The binder covers a surface of a DUF6883 domain-containing protein where a helix lies beside an exposed strand edge, with hydrophobic side chains between them.

Target sequence: MLFPFAEKAFIDDKKLVGYCLSETHITDKHKARVFKAALGITADNYLILKEAISTAVLIEDATFSGANAQGELYVVDFILTYKARQASIRSAWIIHFGESFPRLVSCYVNE

Starting minibinder, 90 residues: HVRPSIKGDVSEEDKEKLRELFKKYHEELKKLDLEIKGALIVKEGGKSIVAVVFRYKGKVLIVPEEDDVKENEVVKKAEKIIEDVIKKYQ

Every structure here is computed, and every outcome reflects a predicted interface rather than a measured affinity. Target residues are always marked as such; all others belong to the binder.

At the start, the binder's fourth strand pairs with the target's edge, through backbone hydrogen bonds from V60 and I62 to target I79 and T81. Its second and third strands lie across the target helix. Each trial is compared with the parent, meaning the best design so far.

## Trial 1

L40T/I62N/V63T is predicted to be severely damaging. In the parent, L40 rests on target E51 and T55, I62 sits among target A52, F78 and L80, and V63 meets target T81. The variant cannot be placed reliably, plausibly because polar groups are costly to bury here.

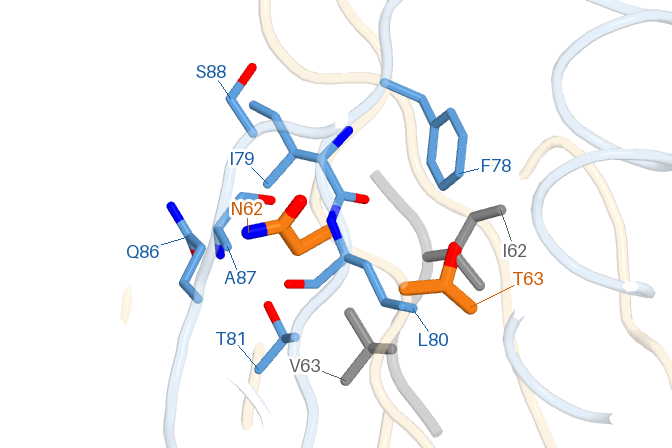
I62N/V63T overlaid on the parent's pose near target F78, L80 and T81, with old side chains gray, new ones orange and target residues blue. In every panel, a dashed line is a polar contact in that particular model; some don't hold up in repeat predictions, and the text doesn't count them.

## Trial 2

K43R/E44V/L61G is also predicted to be very damaging, leaving no dependable pose. K43 is marginal, but E44 hydrogen-bonds to the backbone of target Y46 and L47 at the helix's start, which a valine side chain cannot do. Glycine removes the side chain L61 lays on target I79.

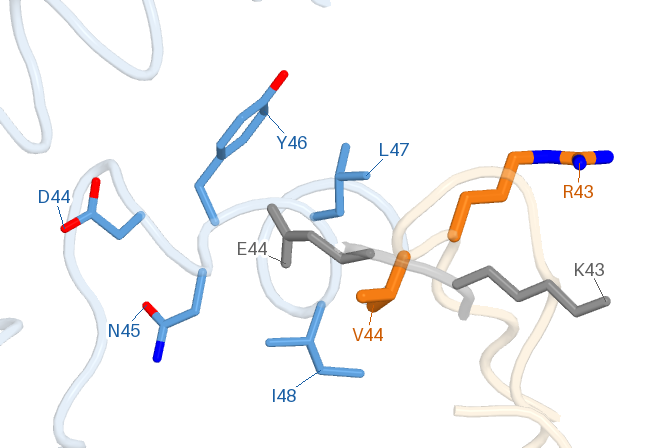
E44V/K43R on the parent's pose, beside target N45, Y46 and L47.

## Trial 3

For K43W/V60F/Y89S, the predicted damage is large, and the docking becomes uncertain. K43 and Y89 only graze the target, whereas V60 fits against target I59, E60 and F78, where a phenyl ring may be too bulky.

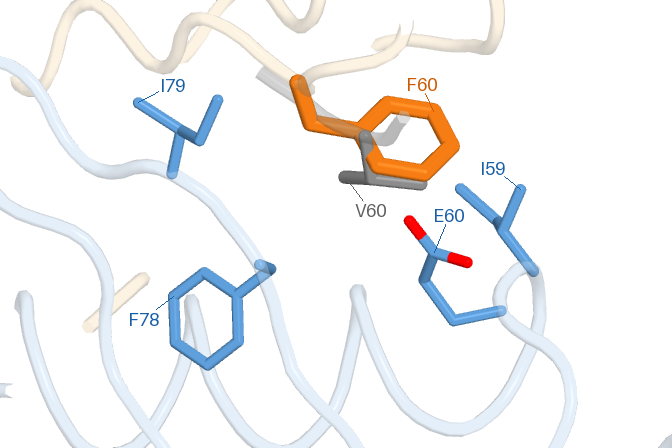
V60F on the parent's pose, with target I59, E60 and F78.

## Trial 4

K37I/V60I/K88E is predicted to be strongly damaging, with no clear binding mode. K37 leans on target I59, and K88, on the binder's second helix, hydrogen-bonds to target Q86. Losing either lysine could matter, as could enlarging V60.

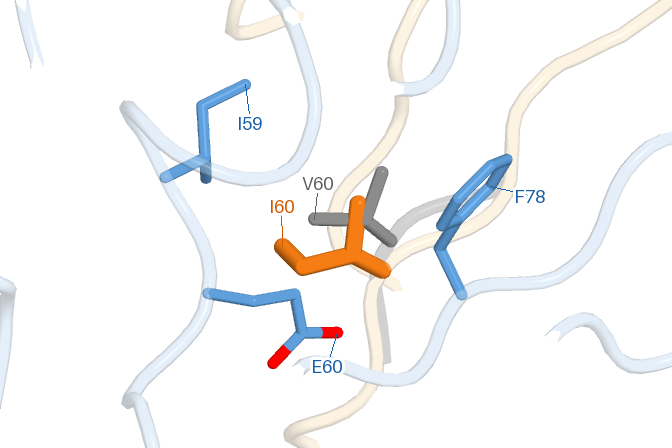
V60I on the parent's pose, against target I59, E60 and F78.

## Trial 5

Heavy damage is predicted for K59A/I62L/Y89L, which has no trustworthy pose. K59 and Y89 are peripheral. Leucine keeps the hydrophobicity of I62 but branches differently, so shape may matter between target A52, F78 and L80, though this replacement is not tested alone.

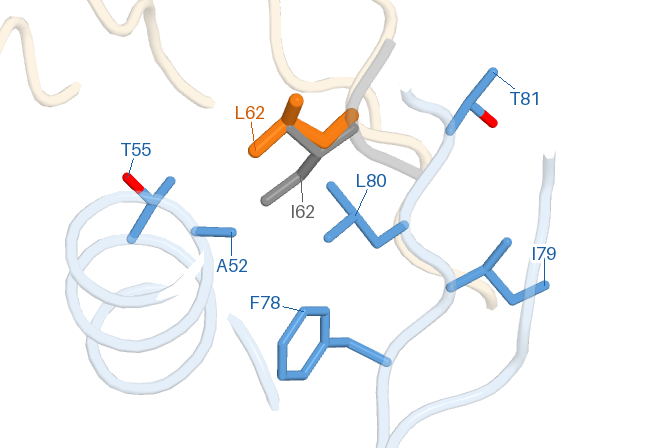
I62L among target A52, F78 and L80.

## Trial 6

V53L/V63Q/P64H is predicted to be highly damaging. The parent's valines meet target T55 and T81, while P64 nestles against target I48, L80, T81 and Y82. All the new side chains are larger, suggesting crowding, but there is no reliable complex to inspect.

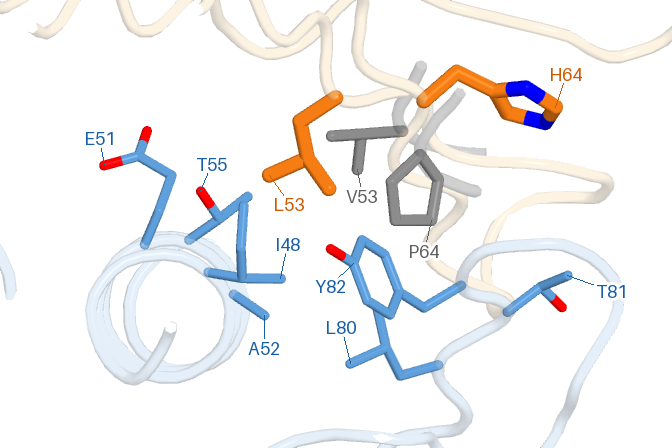
P64H/V53L with target I48, T55, L80 and Y82.

## Trial 7

R55H/V60Y/V63L is predicted to be very damaging, and its placement is unresolved. Histidine may fall short of the backbone of target I59, which R55 hydrogen-bonds to, while the other replacements add bulk along the pairing strand.

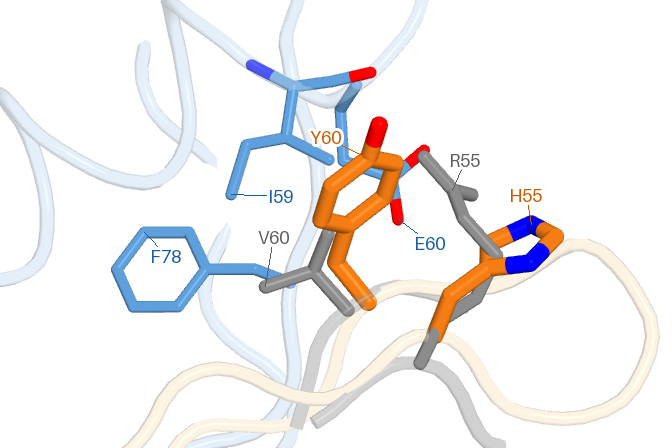
V60Y/R55H on the parent's pose, near target I59, E60 and F78.

## Trial 8

V52I/P64A/E66D is predicted to be advantageous and becomes the parent. Alanine has the backbone NH that proline lacks, and A64 now hydrogen-bonds to the backbone of target T81, extending the strand pairing while still touching target I48. Where E66 bonded to the backbone of target K83 and A84, the shorter D66 hydrogen-bonds to target Y82 and forms a salt bridge with target K83.

Position 52 makes no lasting contact before or after. Elsewhere, I49 takes over packing on target L47 and I48 from V42. The new polar contacts plausibly help, but the credit cannot be divided.

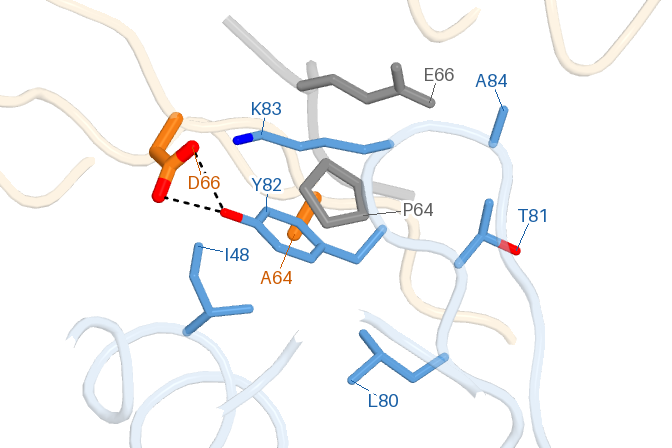
P64A/E66D beside target I48, T81, Y82 and K83.

## Trial 9

G58K/L61F/I62S is predicted to be severely damaging, with no credible pose. G58 only skirts target E60, and L61 lies on target I79. The likeliest cost is that a small, polar serine cannot fill the hydrophobic space I62 occupies.

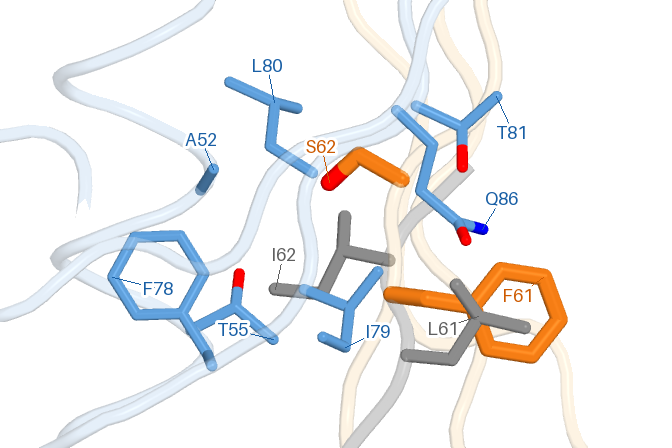
I62S/L61F with target A52, F78, I79 and L80.

## Trial 10

S5R/D33G/K76N is predicted to be advantageous, and all three replacements carry forward. None of the old residues holds a steady contact, but the longer R5 reaches from the first strand to target L58, perhaps usefully widening the interface. K7 regains its salt bridge with target E51, and K37 its contact with target I59. G33 and N76 stay off the interface, so contacts cannot explain any contribution of theirs.

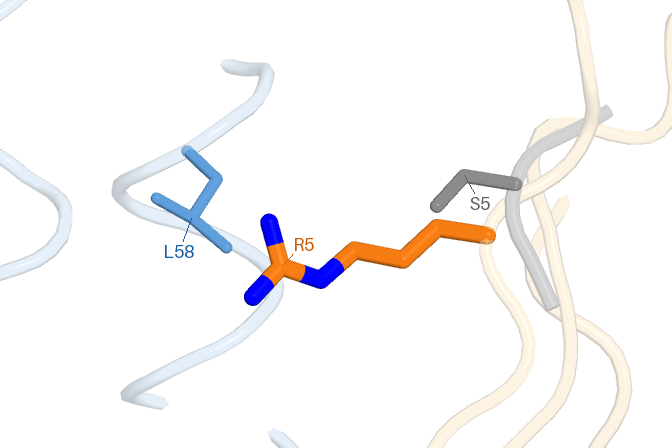
S5R beside target L58.

## Trial 11

L40K/E65A/N72S is predicted to be damaging. K40 keeps the contact with target T55, hydrogen-bonds to target S54 and forms a salt bridge with target E51. However, K7 loses its own bridge to that glutamate and V42 leaves target L47 and I48, which may outweigh the gains. Position 65 remains marginal and position 72 out of contact.

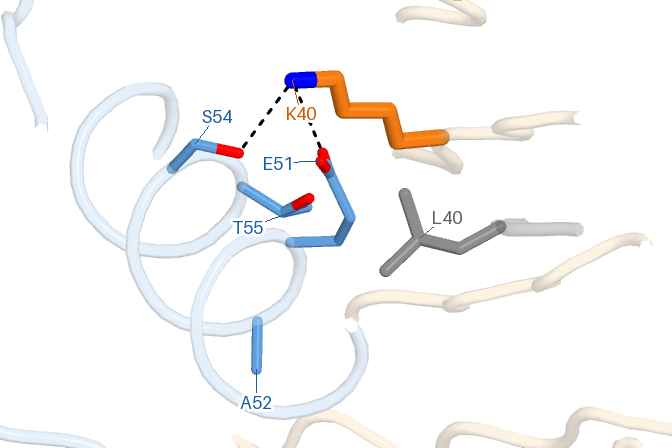
L40K with target E51, S54 and T55.

## Trial 12

The prediction for L40A/I62V/E65R is strongly damaging. V62 preserves the strand pairing and its hydrophobic neighbours, and R65 stays peripheral. A40, though, scarcely reaches target E51 and T55, and V42 loses target L47 and I48, suggesting poorer coverage of the helix.

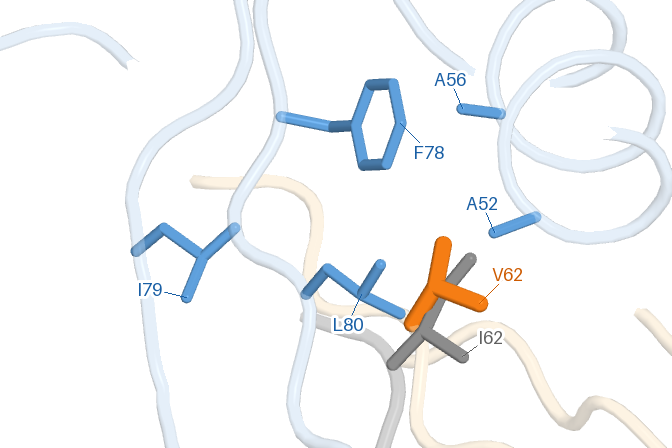
I62V among target A52, A56, F78 and L80.

## Trial 13

I49Y/V53I/G58R is predicted to be highly damaging. Y49 still meets target I48 and Y82, I53 still meets target T55, and R58 remains marginal, so their own contacts explain little. Added bulk may disturb the neighbouring strand, where L40 loses target T55 and V42 loses target I48.

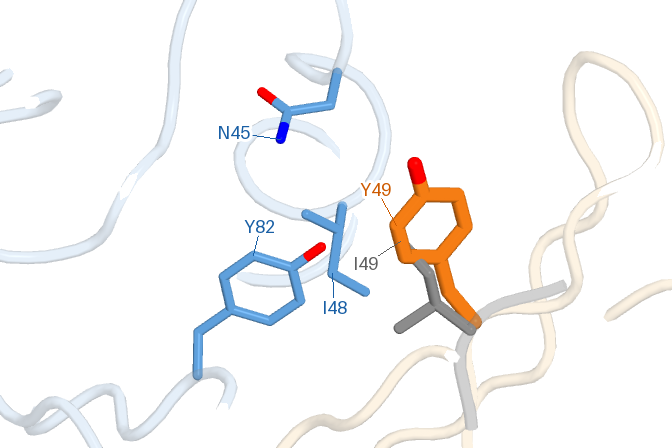
I49Y near target N45, I48 and Y82.

## Trial 14

Substantial damage is predicted for E44H/I49M/V53L. H44 touches target L47 but gives up the backbone hydrogen bonds at the helix's start, a site that generally suits a carboxylate. M49 loses target Y82, and although L53 adds target I59, L40 and V42 both shed helix contacts.

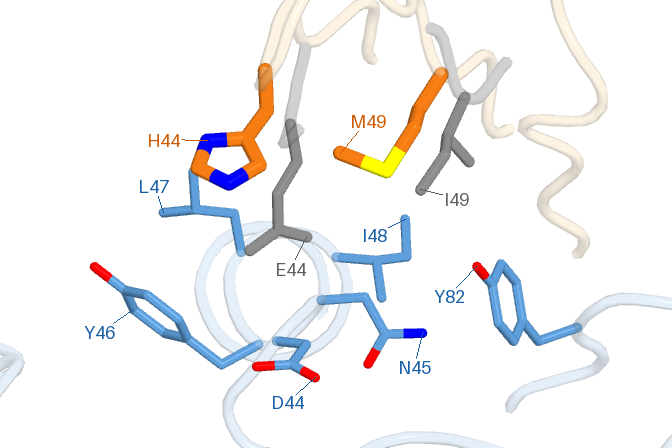
E44H/I49M with target Y46, L47, I48 and Y82.

## Trial 15

G58A/V60S/I62Y is predicted to be severely damaging. A58 stays peripheral, but the binder shifts, and positions 60 and 62 lose both their backbone pairing and their packing against target F78. Serine is probably too small and polar for its site, and tyrosine too large.

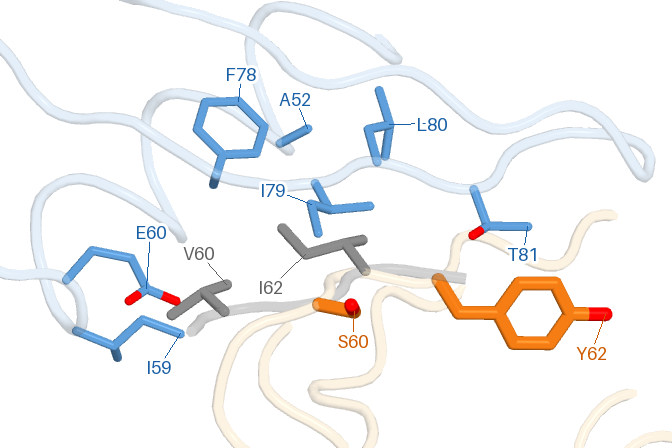
V60S/I62Y with target I59, F78, L80 and T81.

## Trial 16

I49Y/A64G/D66E is predicted to be damaging. Y49 adds a hydrogen bond to the backbone of target T81, but G64 loses the pairing A64 makes with target T81 and K83, perhaps through glycine's flexibility. E66 keeps its bond to target Y82 without the salt bridge to target K83.

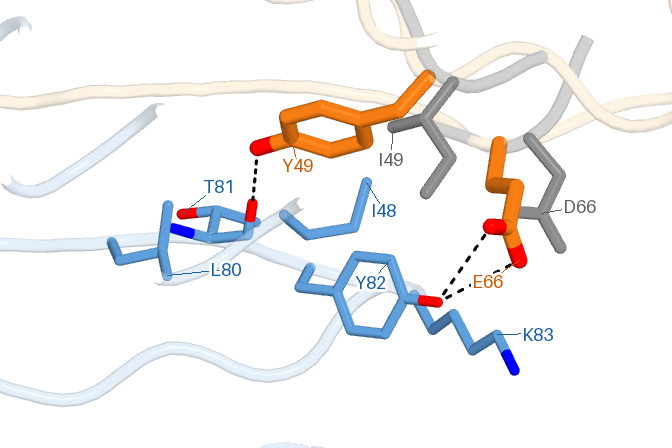
I49Y/D66E near target T81, Y82 and K83.

## Trial 17

V60I/V63S/A64L is predicted to do considerable damage. I60 keeps its packing but loses the hydrogen bond to target E60, and S63 hardly reaches target T81. L64 gains contact with target Y82 while losing the backbone bond to target K83, so larger side chains may strain the strand's ends.

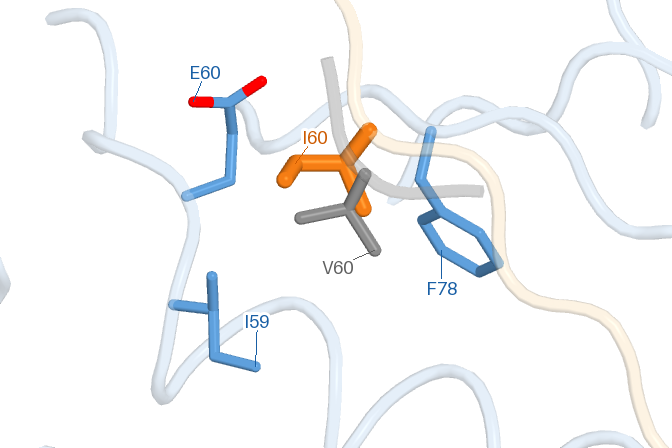
V60I against target I59, E60 and F78.

## Trial 18

L40T/E65F/Y89N is predicted to be very damaging. T40 trades packing on target T55 for a hydrogen bond, while positions 65 and 89 lose their faint contacts. E44 also loses its bonds to the target backbone, hinting that the sheet sits less well on the helix.

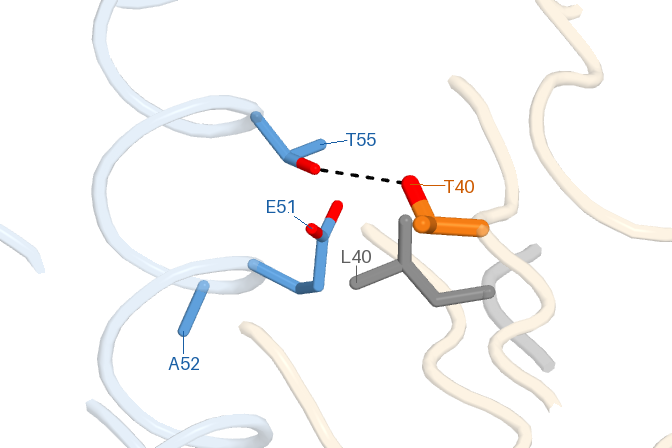
L40T beside target E51, A52 and T55.

## The resulting design

The best design comes from trial 10. It carries S5R/D33G/V52I/P64A/E66D/K76N, and its predicted interface is confident and far better than the starting one.

Final sequence: HVRPRIKGDVSEEDKEKLRELFKKYHEELKKLGLEIKGALIVKEGGKSIVAIVFRYKGKVLIVAEDDDVKENEVVNKAEKIIEDVIKKYQ

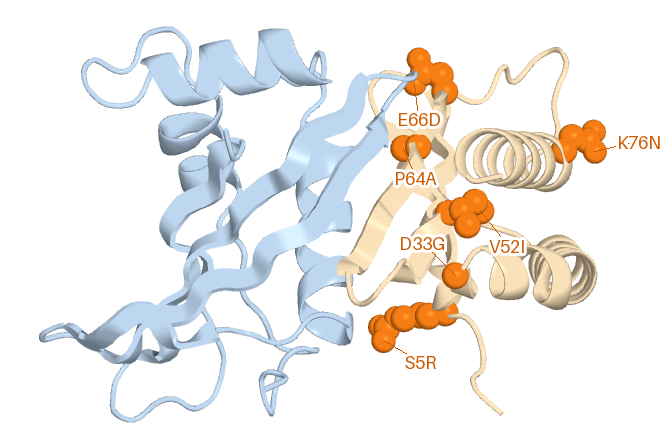
The final complex, with the target pale blue, the binder pale orange and side chains that differ from the start as orange spheres.

## What this target wants

Because replacements always come in groups, preferences at single positions are inferences. The predictions favor a binder strand paired with target I79, T81 and K83, carrying V60 and I62 against the hydrophobic patch around target F78, with L61 and V63 alongside. At its end they favor alanine at 64, small and able to donate a backbone hydrogen bond, and aspartate at 66 for target Y82 and K83.

Over the target helix, they favor aliphatic side chains at L40, V42, I49 and V53. Long, charged residues line the rim: E44 at the helix's start, K7 by target E51, R5 on target L58, and K37 and R55 at target I59.

The predictions argue against polar or resized side chains at 40, 60, 62 and 63, extra bulk at 49, 53 or 64, glycine in the pairing strand, and loss of the carboxylate at 44. Even conservative replacements at 60 and 62 appear only in designs predicted to be much worse.